How does a small helical protein hold on to a surface that is greasy in one place and charged in the next? That is the problem posed by this site on the probable transcription termination protein NusA from an archaeon. Helices, strands and glycine-rich loops meet here, so oily side chains, a proline, and both positive and negative charges all lie within reach of one binder. Every structure described here, and every verdict of better, worse or unchanged, is a computed estimate and not a measurement.

Target, NusA: MGVTLEDEARRYLAVFEDVTGTTGQDCLVNDDKLLIVVESGEMGEAIGPGGQNVTQFEERVDKSVRLVEDADDPEAFVANALAPASVYNVTISQNDDLVAYVEVADQDRGVAIGSNGETIERARTLAARHFGFDDVQLL

Binder, starting design: SMTDEERKARLKEILEEFREIERELKAGGDVEELHREFERREMELAALLQEMSPEALERLHKEAWYQELVKQMDAVFDLIEELRQ

Predicted structure:
Amino acid sequence: MGVTLEDEARRYLAVFEDVTGTTGQDCLVNDDKLLIVVESGEMGEAIGPGGQNVTQFEERVDKSVRLVEDADDPEAFVANALAPASVYNVTISQNDDLVAYVEVADQDRGVAIGSNGETIERARTLAARHFGFDDVQLL
Amino acid sequence: SMTDEERKARLKEILEEFREIERELKAGGDVEELHREFERREMELAALLQEMSPEALERLHKEAWYQELVKQMDAVFDLIEELRQ
């Protein structure tokens, strides 16, 4: 499953792979932040002991980075984008729109939404980009 | 690759690191820098949990120290939100 990568994103992914030894599947670039989708099973190595690898990468590119683990299954992908919030269930509705409805633990709703909604918005962006979702909603 | 026992040991360290972040926030530390440190620990926590077997996760969820880790994570998140307002 591939997304189209711009040249800038490809360059960031090359640096990411060089620093962490892991595979980046996607990179979204903002002014001061990167959002990287990491190959399934490689998140631990990408982060490194005590965050050593991801910190080194952030220093190399002078940007903060958020990592999300890839998954072939769309329900799993949505849950990964909301990690570490405890996701109990993801239900996909395909009536007029394609919507993922997500049930999280009550105590984790704040973490799932994120500061100013940034976590849920990242999940929406990635779900749309990788699976064509129109929305992701917390029940 | 790590064993589940090694993952649990790292999770206990993350609990202590969340406690340290909270302590530094309450002492007037740099909120934006501590927020970035918190986010890195969140990502590491997520990766460790994703790598554990279903059986190990089931056992982990019953541990009092793990329940404290989740509570501590949520407490640090709430404090950062309060201080960034």

Which parts of the binder do the work? Two of its helices face the target. On helix 2, Met43 lies against the target's Arg66 and Leu67, Leu45 and Ala46 cover the target's Pro84, and Glu39 and Glu42 pair with Arg66. On helix 4, Phe77 rests on the target's Val111 and its glycine neighbors, while Glu81 and Arg84 hydrogen-bond to Ser115. This design is the first running best.

What happens at helix 2 if a negative charge becomes a neutral amide, E51Q? Predicted affinity is essentially unchanged, and the running best stays. Glu51 only grazes the target's Gly44, and Gln51 does the same. With so slight a contact, the charge probably has little to act on.

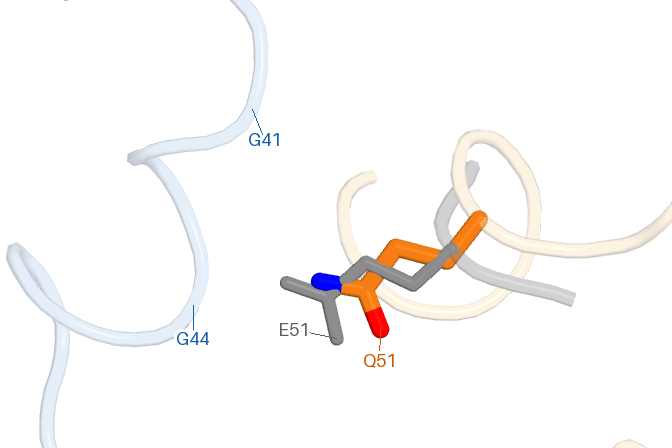
Close-up of E51Q beside target residues Gly41 and Gly44, with the old side chain in gray, the new one orange and the target's residues blue. Only one of the repeated predictions is pictured each time, with dashes for its possible hydrogen bonds; the text follows the consensus of the predictions, so the two can differ.

Does a hydroxyl on an aromatic ring matter at helix 2, in F38Y? The calculation sees no real difference, so the swap is not kept. Phe38 has no steady contact with the target, and Tyr38 makes only a faint one with Val111. The position seems to lie at the margin of the interface.

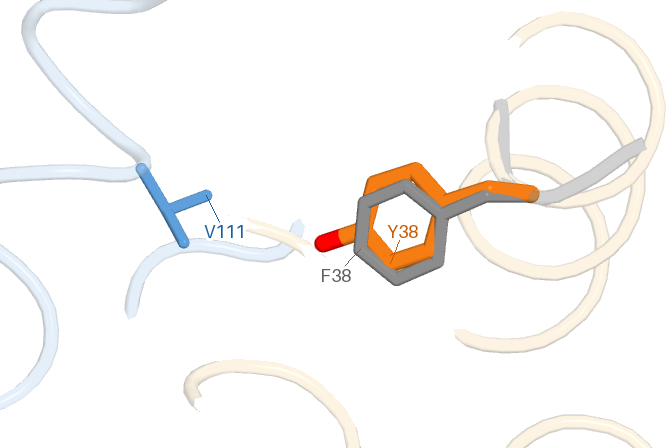
Close-up of F38Y beside target residue Val111.

Now a central helix 2 position: can a branched side chain replace a straight one, M43I? It is a far poorer predicted binder, and Met43 stays. Met43 lies against the target's Arg66 and Leu67; for Ile43 the model gives no trustworthy placement, so there are no new contacts to read. Both residues are oily, so the likelier difference is shape: isoleucine is shorter and stiffer.

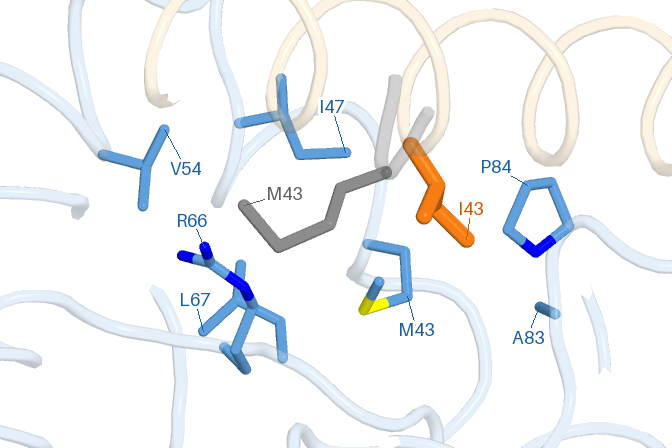
Close-up of M43I among target residues Met43, Ile47, Val54, Arg66, Leu67, Ala83 and Pro84.

On helix 4, what does a large aromatic ring do in place of a small aliphatic group, V70F? The swap is favored by the calculation, and V70F is carried forward in the new running best. Val70 just reaches the target's Asp108; Phe70 also reaches Pro84 and Ser86. Each touch is light, but the larger ring plausibly covers more of the surface around the proline.

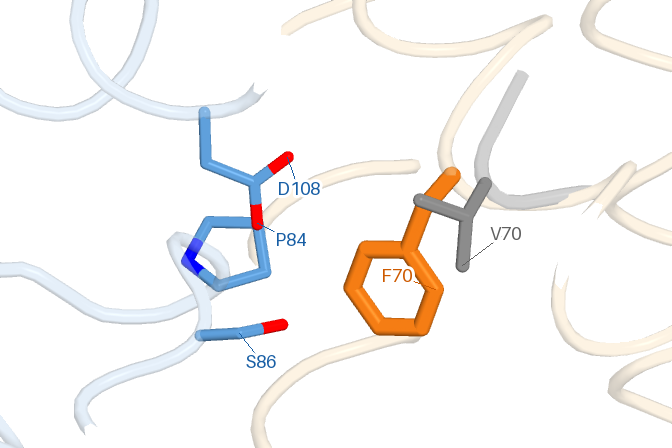
Close-up of V70F beside target residues Pro84, Ser86 and Asp108.

What if the charge at the far end of helix 4 is reversed, E81K? The modelled interface deteriorates, and Glu81 is retained. Glu81 hydrogen-bonds to the target's Ser115 and lies against it, whereas Lys81 hardly meets it. Elsewhere Arg36 gains a salt bridge with the target's Glu58 and Phe77 a contact with Ser115, but these do not make up the predicted loss.

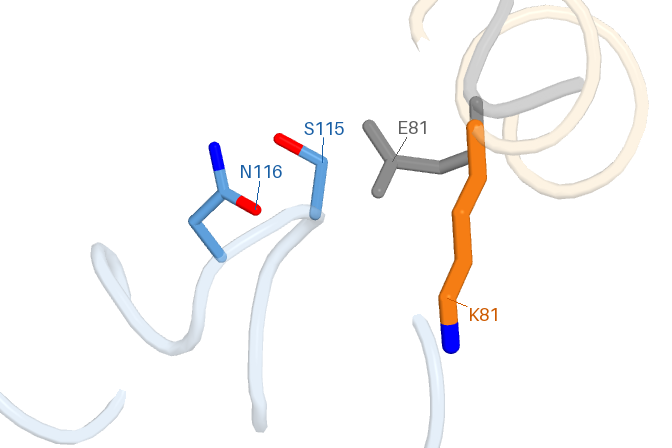
Close-up of E81K beside target residues Ser115 and Asn116.

Back on helix 2, is a bulky ring useful where a slim amide sits, Q50Y? This is a poorer predicted binder, and the running best stands. Gln50 lies on the target's Glu69 and hydrogen-bonds to Asn80. Tyr50 still covers Glu69 and Asn80 but gives its hydrogen bond to Ser40 instead. The contacts don't explain the loss clearly; the extra bulk may fit badly.

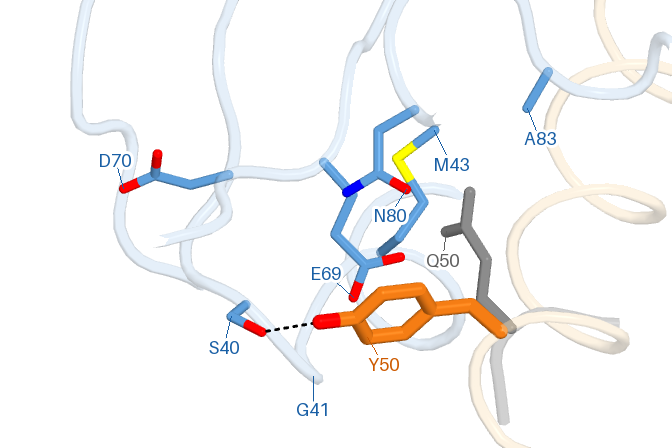
Close-up of Q50Y among target residues Ser40, Gly41, Met43, Glu69, Asp70, Asn80 and Ala83.

Can two peripheral arginine and glutamate positions change at once, R10I on helix 1 with E51R on helix 2? Predicted binding comes out level, so neither is adopted. Ile10 drops a faint touch on the target's Gly50. Arg51 trades a hydrogen bond to the backbone of Gly44 for a salt bridge with Glu69, a natural match of charges. Other contacts shift both ways, with Met43 gaining Ile47 while Met73 loses Pro84, which fits an even result.

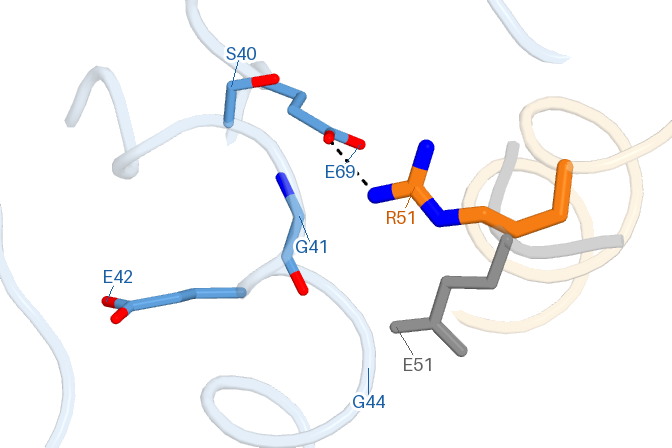
Close-up of E51R among target residues Ser40, Gly41, Glu42, Gly44 and Glu69.

What follows if a greasy residue becomes charged while a charged one becomes greasy, L45R on helix 2 and E81L on helix 4? The pair is strongly disfavored by the calculation and is dropped. Leu45 had covered the target's Pro84, and Glu81 had held Ser115; neither new side chain is placed reliably. Putting a charge on an oily contact and removing a polar partner could both hurt, but this round cannot divide the blame.

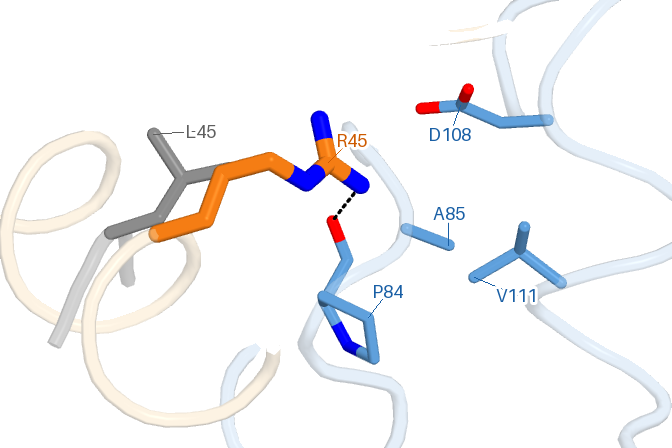
Close-up of L45R among target residues Pro84, Ala85, Asp108 and Val111.

Suppose helix 2 gives up a charge and gains some bulk, E39A with A46L? Predicted affinity is much lower, and both originals remain. Glu39 pairs with the target's Arg66, though it also sits near the like-charged Glu118; Ala46 nestles on Ala83 and Pro84. The replacements have no dependable pose. A lost salt bridge or a crowded leucine might be responsible, and the round does not say which.

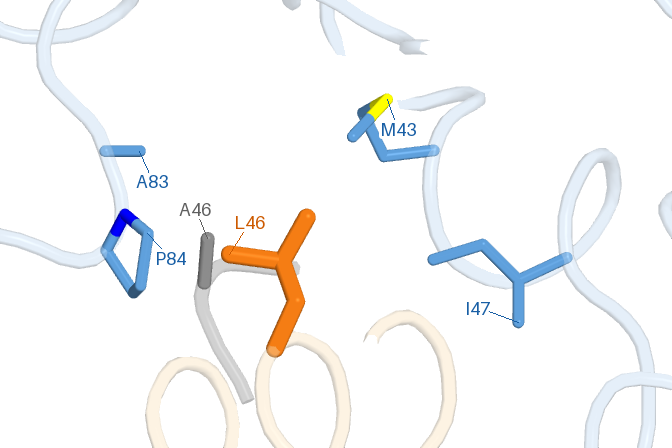
Close-up of A46L among target residues Met43, Ile47, Ala83 and Pro84.

Does isoleucine at 43 fare differently with a partner on helix 4, M43I plus D74H? The modelled interface is again far worse, and the pair is rejected. Met43 had its usual place on Arg66 and Leu67, and Asp74 lay against the target's Asp108, two like charges together. Neither newcomer is modelled with confidence. M43I alone gave a similar drop, so it may account for much of this one; the effect of D74H stays hidden.

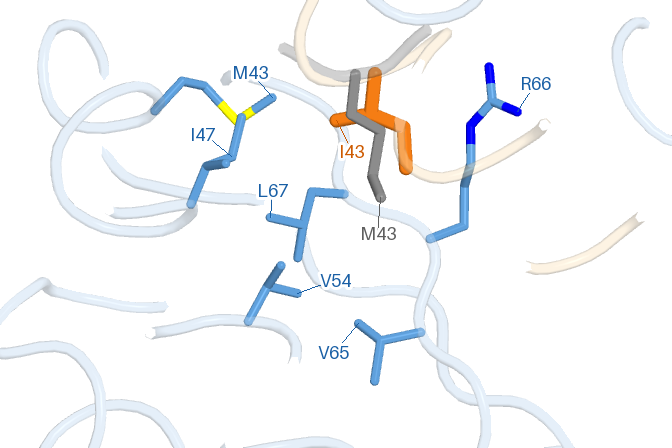
Close-up of M43I among target residues Met43, Ile47, Val54, Val65, Arg66 and Leu67.

Consider helix 4 again: what if an acid becomes a small neutral residue and a ring becomes a branched aliphatic, D74T with F77I? Together they make a better predicted binder, and both join V70F in the running best. Asp74 had crowded the target's Asp108; Thr74 instead brushes Gln107, Gly110 and Val111. Ile77 keeps Val111 and Gly114, gives up Gly110 and adds Ser115. Phe70 now rests more firmly on Pro84, although Glu81 loses Ser115. Relief of like-charge repulsion may contribute, but the two swaps are not separated.

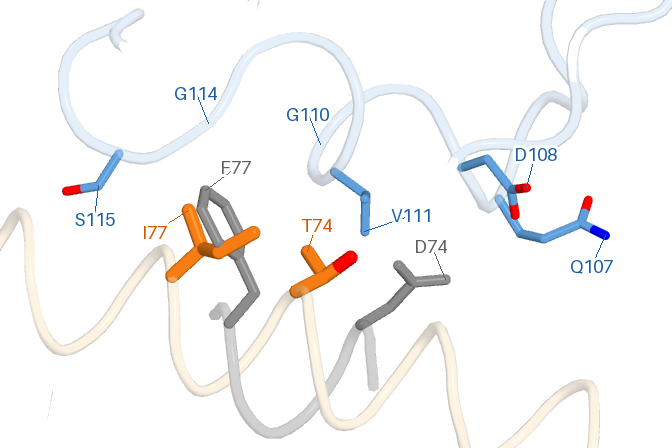
Close-up of F77I and D74T among target residues Gln107, Asp108, Gly110, Val111, Gly114 and Ser115.

With that design as the base, can helix 2 spare two acids, E39K and E42S? Predicted affinity falls steeply, and both glutamates stay. Glu39 now sits near the target's Glu118 without a favorable partner, while Glu42 pairs with Arg66 and covers Pro84. The new side chains have no reliable position. Serine is too short and uncharged to replace that salt bridge, a plausible part of the cause, but the share due to Lys39 is unknown.

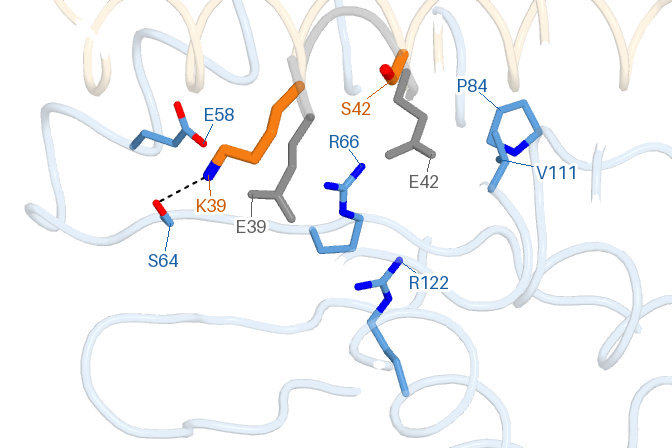
Close-up of E39K and E42S among target residues Glu58, Ser64, Arg66, Pro84, Val111 and Arg122.

Lysine has been tried at 81 on helix 4, so what about a neutral amide, E81Q? The prediction barely moves, and the swap is not carried forward. Glu81 now lies against the target's Asn116. Gln81 does too, and adds a hydrogen bond to the backbone of Asn116, while its own backbone bonds to Ser115. These extra bonds bring no predicted gain, and the contacts don't show why.

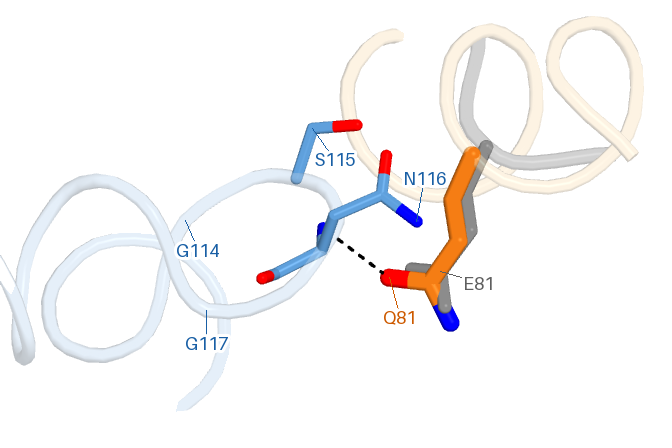
Close-up of E81Q among target residues Gly114, Ser115, Asn116 and Gly117.

Can helix 2 lose the acid at 39 if it gains bulk at 47, E39A with A47L? The calculation rates it level with the running best, which stays. Ala39 hardly touches the target's Arg66, while Leu47 extends from Met43 to Gly44 and Ile47. Against that, Glu42 and Met73 both lose Pro84. The new oily contact may be offset by those losses.

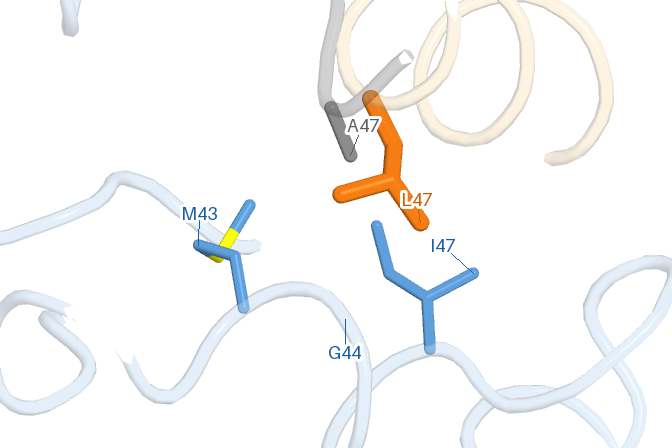
Close-up of A47L among target residues Met43, Gly44 and Ile47.

Would an aromatic at 39 on helix 2 do more, E39Y, paired with the small trim I80V on helix 4? There is no meaningful predicted change, and neither is kept. Tyr39 lies on the target's Arg66 and Arg122 and hydrogen-bonds to Arg122, replacing an uneasy closeness to Glu118. Val80 settles on Ser115, which Ile80 only brushed. More contacts, then, but no better a forecast; the contacts alone leave that unexplained.

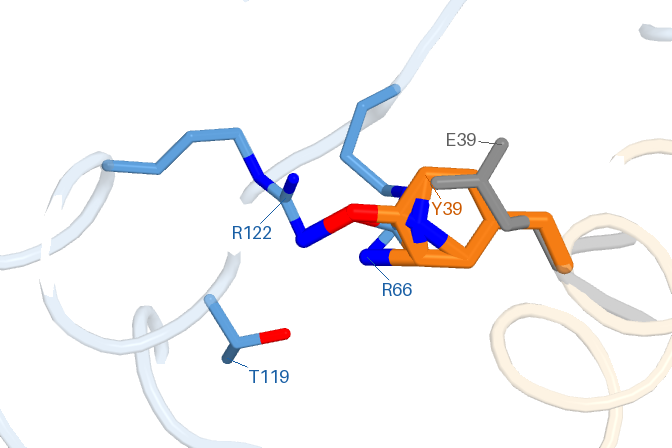
Close-up of E39Y among target residues Arg66, Thr119 and Arg122.

Does a longer, charged side chain help on helix 3, H61R? Predicted binding holds steady, and His61 remains. His61 skims the target's Ser86; Arg61 forms a hydrogen bond with it. One polar contact at an otherwise little-used position probably counts for little.

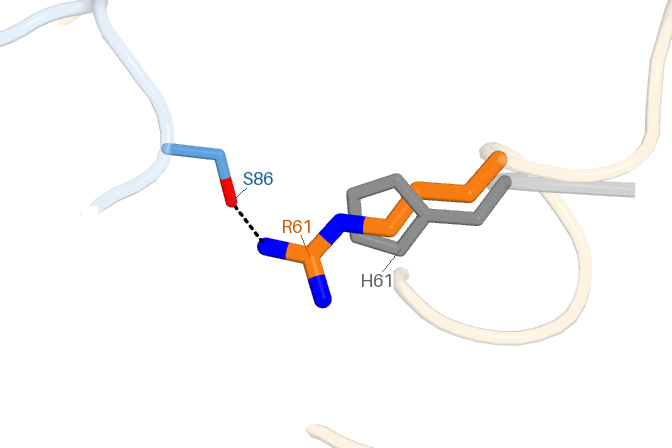
Close-up of H61R beside target residue Ser86.

What if Ala46 on helix 2 takes a large ring while helix 4 again takes the amide, A46Y with E81Q? The pair is neither favored nor disfavored, so the running best is unchanged. Tyr46 reaches the target's Met43 and Glu69, hydrogen-bonding to the latter, and keeps Ala83 but leaves Pro84. Gln81 makes the same bonds as before. Ala47 loses Met43 and Met73 loses Pro84, so gains and losses may cancel.

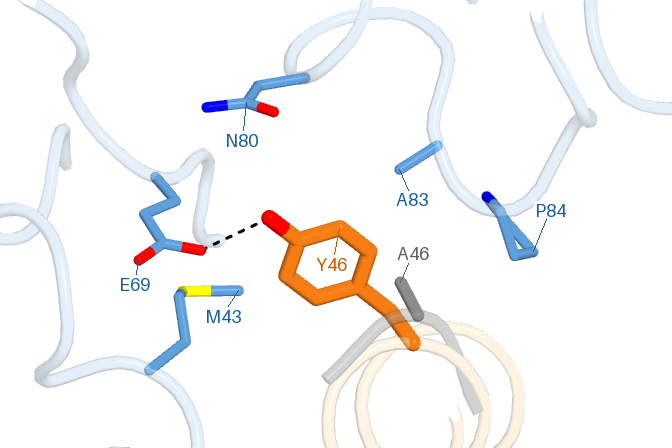
Close-up of A46Y among target residues Met43, Glu69, Asn80, Ala83 and Pro84.

Finally for helix 2, does position 42 need its full charge, or will an amide do, E42N? The result is a predicted tie, and Glu42 is retained. Asn42 swaps the salt bridge with the target's Arg66 for a hydrogen bond and still covers Pro84. Keeping a polar partner for Arg66 probably softens the change. Farther off, Glu39 gains Arg122, while Arg84 loses Asn116 and Glu118.

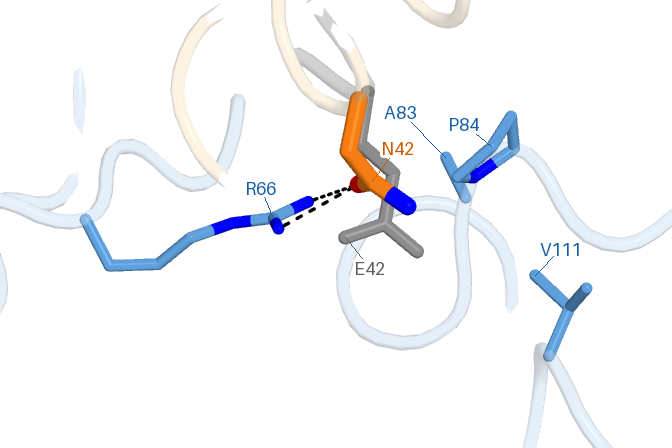
Close-up of E42N among target residues Arg66, Ala83, Pro84 and Val111.

So which design stands at the end? It is the start plus V70F, D74T and F77I, a far better predicted binder than the original, with a confidently modelled interface.

Final design: SMTDEERKARLKEILEEFREIERELKAGGDVEELHREFERREMELAALLQEMSPEALERLHKEAWYQELFKQMTAVIDLIEELRQ

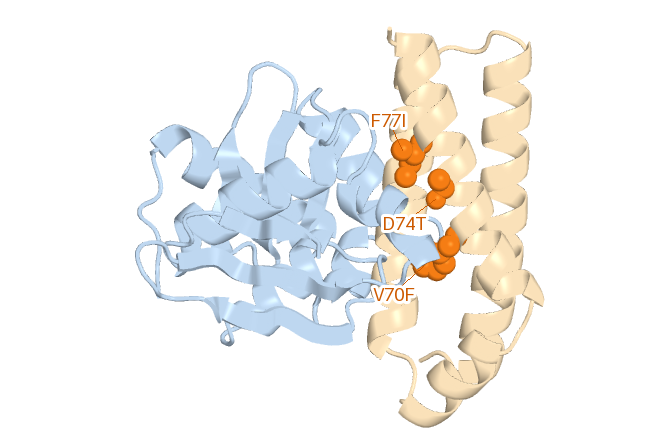
The whole final complex, with the target pale blue, the binder pale orange and the side chains that differ from the start shown as orange spheres.

What, then, does this target want from a binder? The predictions favor an oily core on two helices. At 43 they favor methionine's long, flexible chain against the target's Ile47, Arg66 and Leu67, and they count heavily against isoleucine. At 70 they favor a broad aromatic near Pro84, Asp108 and Val111. At 74 and 77, a small neutral residue and a branched aliphatic do well together, though their separate worth is unknown.

Around that core, polarity should match. Position 42 wants a polar partner for Arg66, and glutamate or asparagine will serve. Position 81 accepts glutamate or glutamine near Ser115 and Asn116, but lysine is best avoided. At 50, glutamine is preferred to tyrosine. Position 39 is more forgiving: alanine and tyrosine each passed in company, while lysine appeared only in a pair that failed. Leucine at 46 and arginine at 45 are also suspects, not proven faults, since each was tried only alongside another swap. Positions 38, 51 and 61 tolerate change but offer little predicted gain.